# Mutating a minibinder against arsenate reductase

Target, arsenate reductase: MSDVTIYHNPRCSKSRETLELLRSRGVEPTVVEYLKTPPGAAELSAILAKLGKAPRDITRAKEAAEAGIAKDLDGVALITALSAHPAAIERPIVVKGDRARVGRPPESVLDLL

Starting minibinder: QSAAALRRERRRLVREAVELAEQNGKLETTLRQFRAVARNPGQSRRIIALAKAIVRQIERENQ

The two are predicted to dock like this:
């Protein structure tokens, strides 16, 4: 069991590439399919702190619009909306300890290793 | 997903939003944002319902 978690969408090529990259480096992460098990607001807030990002920075604009999430929503309200509409969350996100990276490009996550 | 599971999820989201806002010292800002969300017909019905529940929860705690 590693201390690495990937918030994964198996239908997303960048998410698959990131998972394969971790495995090629001998890392077997805990895989969270966030569309099936959406992170709650507290979990998302912790992830954002580890990323050093605002919630808008991990918001997929098209999917947010489709979910009716207003463009001017921010802060706790946006975090809560993303938890309620996880398709609008950017992916993959890889977390190790107190740090996280978005796997775009997938090799960005190697900084965590 | 069952209706009961969806209701539990919404209650959890309400609790977490309020706690997060309290921890960050942002209750007034968060209340203002969710009141605006609750009145915005361009928001989804699910988000409007969630916003109304959050507003009610914050108002209860301040009484």
């Amino acid at each position: 069991m590693s201390d690495v978690t990937i918030y994964h969408n198996p239908r997303c090529s960048k998410s698959r590439e990131t998972l394969e990259l971790l495995r090629s480096r001998g890392v077997e992460p805990t895989v969270v399919e966030y569309l099936k098990t959406p992170p709650g607001a507290a979990e998302l807030s912790a992830i954002l702190a580890k990323l050093g990002k605002a919630p808008r920075d991990i918001t997929r604009a098209k999917e947010a619009a489709e979910a009716g999430i207003a463009k001017d929503l921010d802060g706790v309200a946006l975090i809560t909306a993303l938890s309620a509409h996880p398709a609008a969350i950017e992916r993959p996100i890889v977390v190790k300890g107190d740090r996280a990276r978005v796997g775009r490009p997938p090799e960005s996550v190697l900084d965590l290793l | 997903q069952s209706a009961a599971a969806l209701r539990r999820e919404r209650r959890r989201l309400v609790r977490e939003a309020v706690e997060l806002a309290e921890q960050n010292g942002k209750l007034e800002t968060t209340l203002r944002q969710f009141r605006a969300v609750a009145r915005n017909p361009g928001q989804s019905r699910r988000i409007i319902a969630l916003a109304k529940a959050i507003v009610r929860q914050i108002e209860r705690e301040n009484q």

All structures and binding effects described here were computed, not measured.

## Phe34Ile

Phe34Ile, when placed in the starting binder, shifted predicted binding sharply for the worse. Phe34, in the binder's second helix, had packed against Ala77 and Thr80 in a target helix, but the variant could not be positioned reliably. Isoleucine is shorter and branches near the backbone, so it probably could not cover these small residues as a flat ring did. The starting design remained the template, the best design so far and the basis for the next variant.

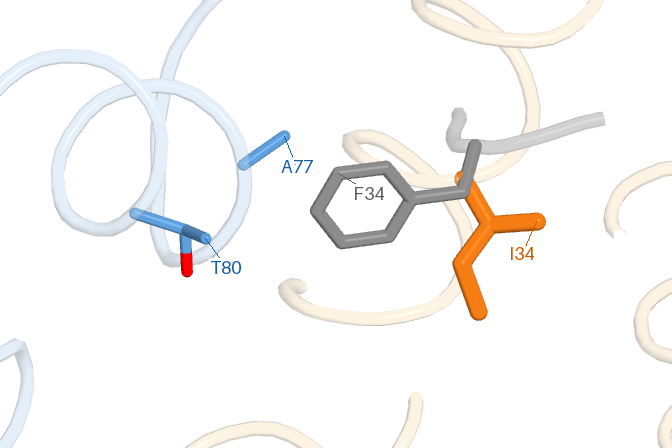
Phe34Ile is laid onto the earlier pose beside target Ala77 and Thr80, with the old side chain gray, the new one orange and target residues blue. Here and below, any dashes link polar atoms that lie close in one sampled model; some don't hold up in repeat predictions, and the text doesn't count them.

## Leu13Ala and Gln33Ala

With Leu13Ala and Gln33Ala made together, predicted recognition of the target deteriorated greatly. Leu13, in the binder's first helix, had rested on target Ala84, and Gln33, in the second, on target Ala77. No dependable binding arrangement emerged for the variant. Trimming both side chains to methyl groups plausibly removed too much contact surface, although the cost of each was not separated. The template was unchanged.

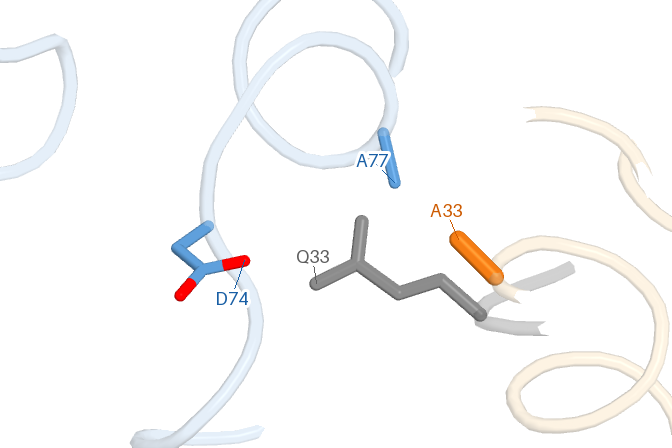
Gln33Ala is shown with target Asp74 and Ala77.

## Ala17Gln

The predicted verdict on Ala17Gln was that it strongly destabilized binding. Ala17, in the binder's first helix, had sat against target Thr80, and with glutamine there the modelled complex became uncertain. An alanine in direct contact often marks a close approach between backbones, which may have left no room for a long polar side chain. Alanine stayed.

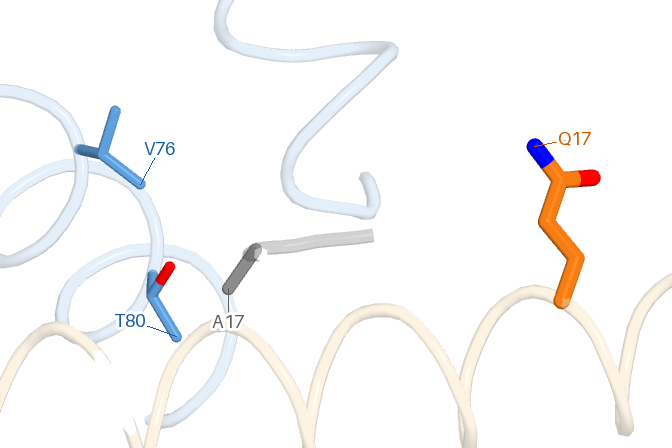
Ala17Gln is overlaid on the earlier pose near target Val76 and Thr80.

## Arg12Leu and Arg46Tyr

When introduced into this binder, Arg12Leu and Arg46Tyr severely impaired predicted binding. Arg12, in the first helix, had only grazed target Gly40. Arg46, in the third, had packed on target Ala84 and hydrogen-bonded to its backbone. The variant had no trustworthy placement. A stiff tyrosine may have been unable to reach that backbone as arginine did, but the pair also removed two positive charges, and either mutation could have been responsible. Both were discarded.

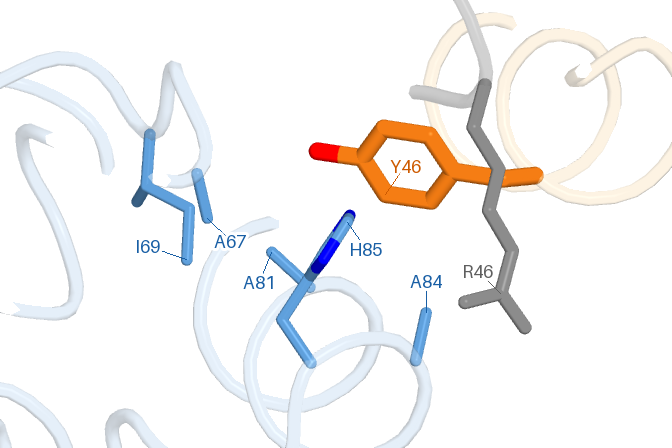
Arg46Tyr is shown among target Ala67, Ile69, Ala81, Ala84 and His85.

## Glu16Lys, Leu20Phe and Leu50Glu

Glu16Lys, Leu20Phe and Leu50Glu together left predicted affinity badly compromised. In the binder's first helix, Glu16 had packed on target Gly40 and hydrogen-bonded to the backbone of Ala41, while Leu20 had nestled among target Ser45, Val76 and Ile79. Leu50, in the third helix, had lain against target Thr80.

The variant's position on the target was unresolved. Each mutation carried a chemical risk: lysine cannot accept a hydrogen bond as glutamate can, phenylalanine might crowd the leucine's site, and glutamate put a charge into a packing contact. None was kept.

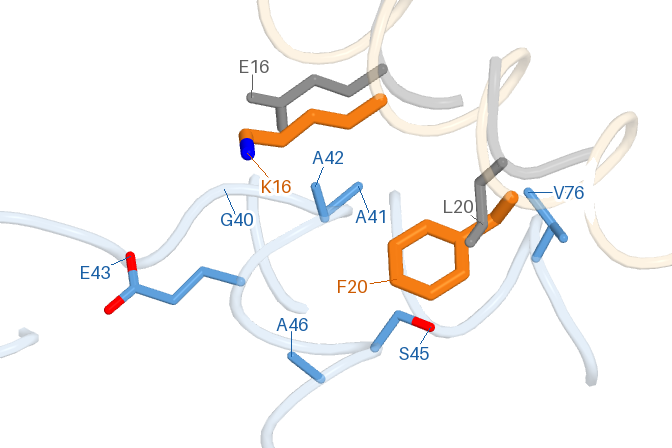
Leu20Phe and Glu16Lys are laid onto the earlier pose near target Gly40, Ala41, Ser45 and Val76.

## Gln43Ser

Gln43Ser, placed in the template, shifted predicted binding strongly for the better. Gln43, in the loop between the binder's second and third helices, had packed on target Ala70, whereas serine merely brushed target Gly68. Binder Thr30 also lost its packing on target Val76, and binder Ile47 its packing on target Ile69 and His85.

These losses did not explain the gain. Perhaps the shorter side chain let the binder settle more comfortably against the target. This variant became the template.

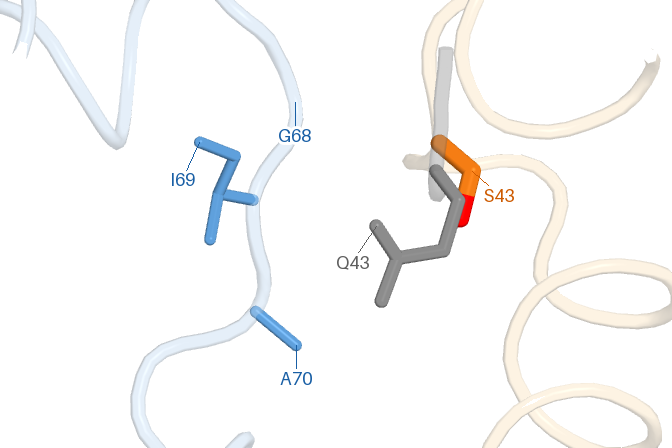
Gln43Ser is shown beside target Gly68, Ile69 and Ala70.

## Phe34Ile in the Ser43 template

When Phe34Ile was made in the new template, predicted recognition again deteriorated steeply. The binder's ring had still been packing on target Ala77 and Thr80, and isoleucine again gave no reliable complex. The same result in two backgrounds suggested that hydrophobicity alone was insufficient here. Phe34 was retained.

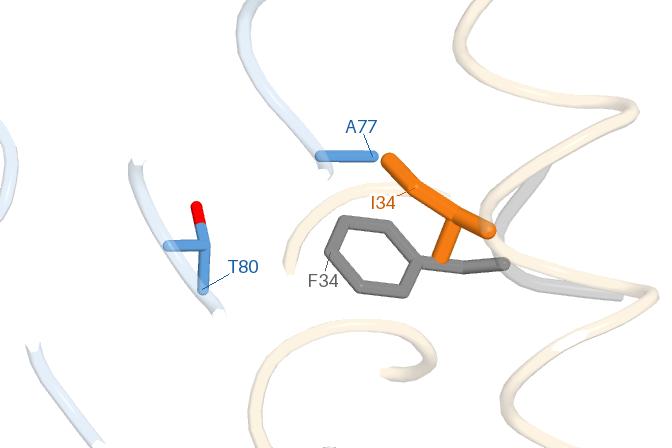
Phe34Ile is shown against target Ala77 and Thr80.

## Ala21Phe and Thr30Trp

The pair Ala21Phe and Thr30Trp was predicted to be highly destabilizing for binding. Ala21, in the binder's first helix, had packed on target Val76, and Thr30, in the second, had touched it lightly. The variant could not be placed with any certainty. Two large rings near the same valine may have overfilled the space, and neither was carried forward.

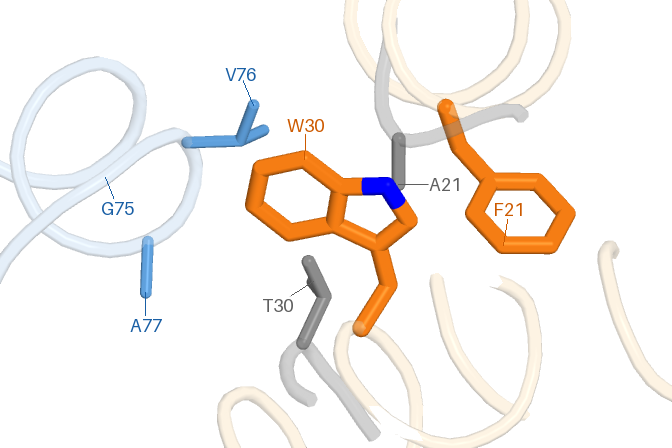
Thr30Trp and Ala21Phe are shown around target Gly75, Val76 and Ala77.

## Phe34Tyr

Introduced into the template, Phe34Tyr greatly impaired predicted binding. The tyrosine still packed on target Ala77 and formed a hydrogen bond to its backbone, and binder Ile47 regained contact with target His85. However, the ring's packing on target Thr80 disappeared. Accommodating the hydroxyl probably displaced the ring, at a cost the new hydrogen bond did not repay. The template stood.

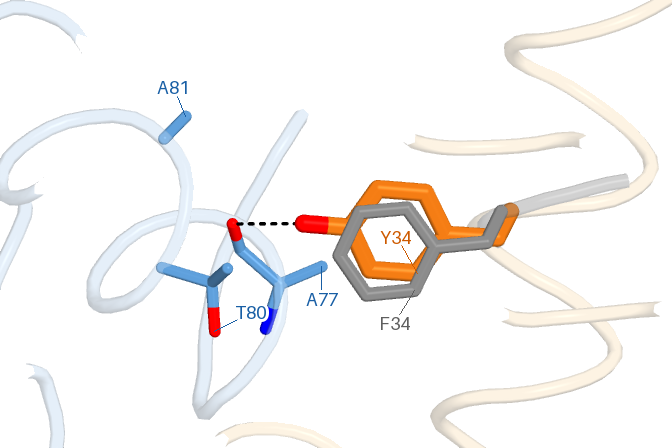
Phe34Tyr is shown with target Ala77, Thr80 and Ala81.

## Gln33Ile, Ile47Met and Ile54Asn

Predicted affinity was heavily compromised by Gln33Ile, Ile47Met and Ile54Asn in combination. Binder Gln33 had hydrogen-bonded to target Asp74 as well as packing on Ala77. In the binder's third helix, Ile47 had packed on target Ala81, and Ile54 had skimmed target Thr80.

No credible arrangement was found for the variant. Isoleucine could not supply the glutamine's hydrogen bond, and asparagine may have weakened the third helix, but the blame could not be assigned. The set was dropped.

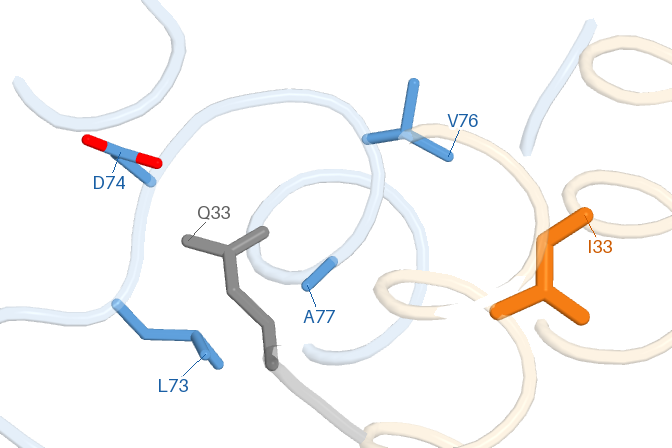
Gln33Ile is overlaid on the earlier pose near target Leu73, Asp74, Val76 and Ala77.

## Glu16Leu, Thr30Ser and Val37Ala

Glu16Leu, Thr30Ser and Val37Ala, placed in the template, moved predicted binding far in the unfavorable direction. Binder Glu16 had packed on target Gly40 and hydrogen-bonded to the backbones of Ala41 and Ala42. Thr30 and Val37, in the binder's second helix, had made only glancing contacts with target Val76 and Leu73, respectively.

The variant's placement was uncertain. A carboxylate suits the exposed backbone amides at the start of a helix, so its loss was a plausible cause, though one never tested alone. The template did not change.

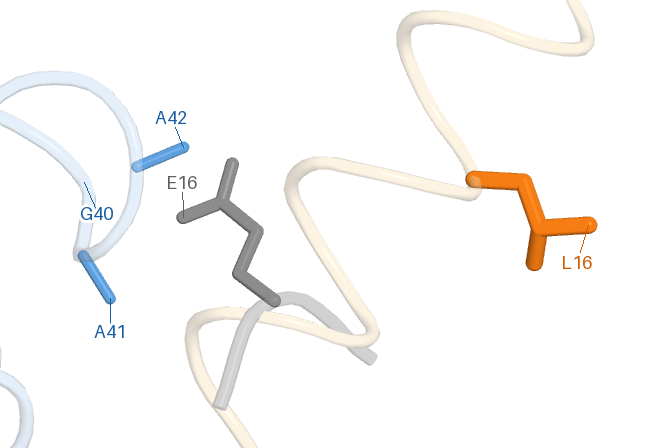
Glu16Leu is laid onto the earlier pose beside target Gly40, Ala41 and Ala42.

## Phe34Gly

Once Phe34Gly was made, predicted recognition of the target fell drastically. Glycine removed the side chain that had covered target Ala77 and Thr80, and no well-defined complex remained. It probably left a gap and may also have loosened the binder's second helix. With isoleucine and tyrosine also faring poorly, the site appeared to favor an unsubstituted aromatic ring. Phenylalanine stayed.

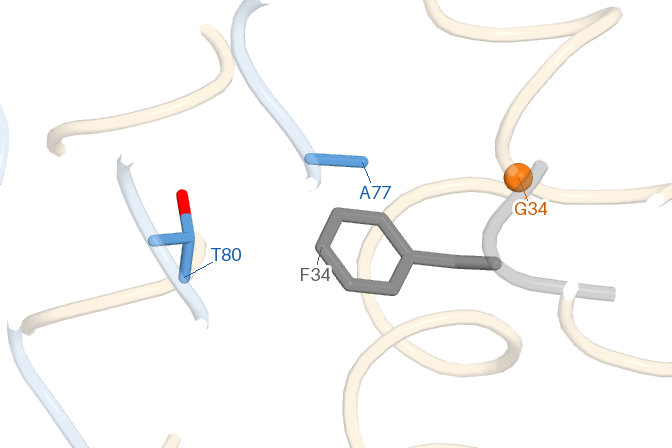
Phe34Gly is shown opposite target Ala77 and Thr80.

## Ala21Tyr

Ala21Tyr was predicted to destabilize binding. Binder Ala21 had packed on target Val76, but the much larger tyrosine hardly reached it. Binder Thr30 and Phe34 picked up contacts with that valine, and binder Gln33 gained a hydrogen bond to the backbone of target Asp72. Meanwhile, binder Leu20 lost target Ile79, and binder Arg46 lost target His85. The scattered changes suggested that the binder had shifted to make room for the ring. The mutation was not kept.

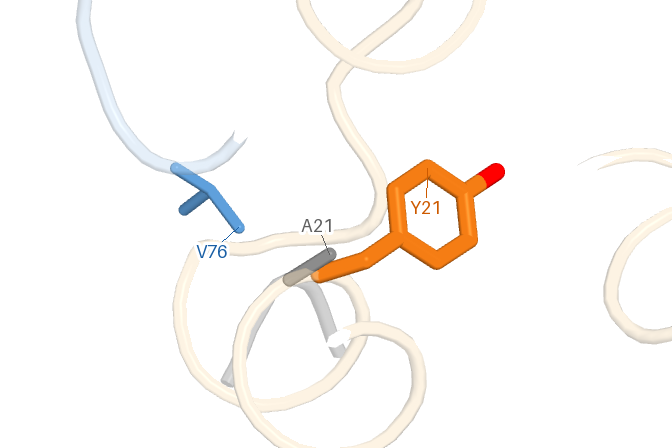
Ala21Tyr is shown next to target Val76.

## Ala36Arg and Ile47Met

When introduced together, Ala36Arg and Ile47Met greatly improved predicted binding. Ala36, in the binder's second helix, had made no lasting contact, whereas arginine formed a salt bridge with Asp72 in a target loop. Binder Met47 kept the isoleucine's packing on target Ala81 and added His85, plausibly because its unbranched chain could reach farther.

Either mutation, or both, could have driven the gain. Ile47Met had also been part of an unfavorable triple mutant, which showed how little a combined result says about one member. The pair entered the template.

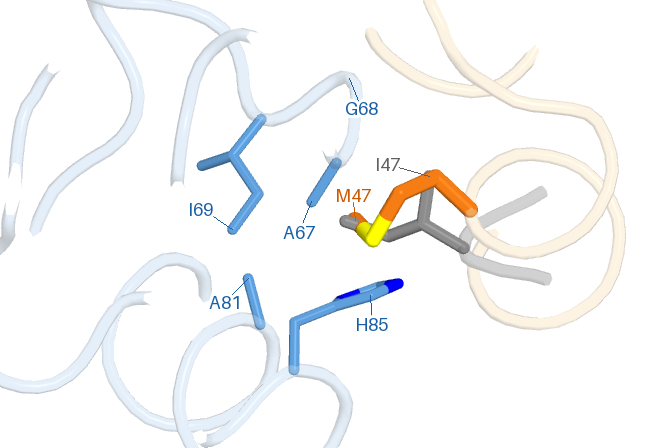
Ile47Met is shown among target Ala67, Gly68, Ile69, Ala81 and His85.

## Thr29Ser, Arg46Lys and Asn62Leu

Predicted affinity improved with Thr29Ser, Arg46Lys and Asn62Leu. Binder positions 29 and 62, in the second and third helices, had no steady contact with the target before or after. Lys46 preserved the arginine's hydrogen bond to the backbone of target Ala84 and its packing on His85, while adding packing on Ala84 itself. Binder Val37 also came to rest on target Leu73.

Lysine's slimmer tip may have fitted the end of the target helix better, though indirect effects of the other two mutations could not be excluded. All three were carried forward.

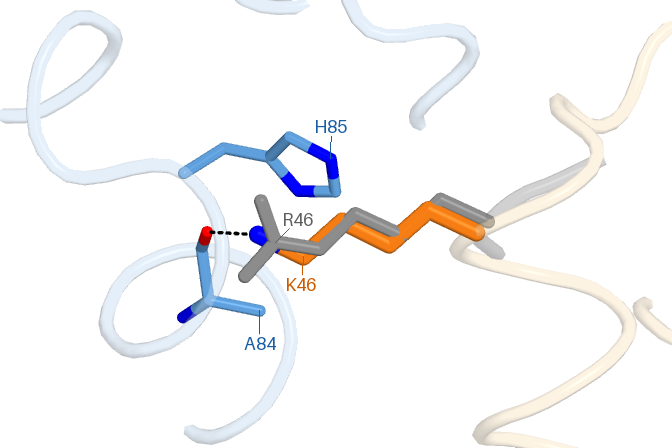
Arg46Lys is shown with target Ala84 and His85.

## Glu9Leu and Lys46Ser

Glu9Leu and Lys46Ser, placed in that template, shifted predicted binding unfavorably. Glu9, in the binder's first helix, had grazed target Ala84, and leucine made no stable contact. Binder Ser46 lost the lysine's hydrogen bond and packing at target Ala84, retaining only a faint touch on His85. Serine was probably too short, although the two mutations were not separated. Neither was adopted.

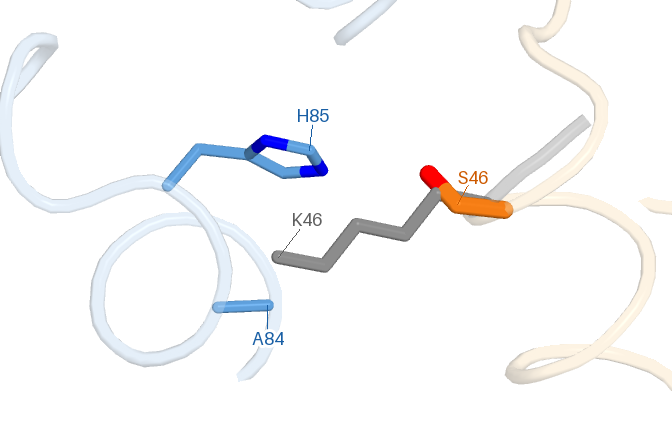
Lys46Ser is shown with target Ala84 and His85.

## The best design and what the target favored

The best design carried Thr29Ser, Ala36Arg, Gln43Ser, Arg46Lys, Ile47Met and Asn62Leu. It was predicted to bind far better than the starting design, with a confidently modelled interface.

Its sequence: QSAAALRRERRRLVREAVELAEQNGKLESTLRQFRRVARNPGSSRKMIALAKAIVRQIERELQ

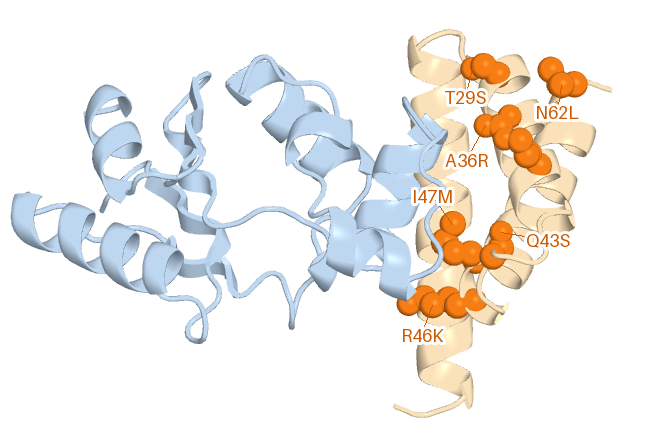
The whole final complex is shown with the target pale blue, the binder pale orange and side chains that differ from the start as orange spheres.

The predictions favored close packing along the target helix that includes Val76, Ala77, Thr80 and Ala84. On the binder, this meant phenylalanine at 34, small residues at 17 and 21, and leucines at 13 and 20, although the leucines were changed only alongside other mutations.

Around that core, the favored binder had Glu16 bonding to the backbone of target Ala41, Gln33 to target Asp74, and Ser44 to the backbone of target Ala67. Serine was preferred to glutamine at binder position 43. Mutations that helped in combination supplied Arg36 opposite target Asp72, a flexible Met47 over target Ala81 and His85, and a long hydrogen-bond donor, Lys46, at target Ala84.

The predictions argued most directly against replacing binder Phe34 or enlarging Ala17 or Ala21, and more tentatively against giving up the polar contacts at binder positions 16, 33 and 46.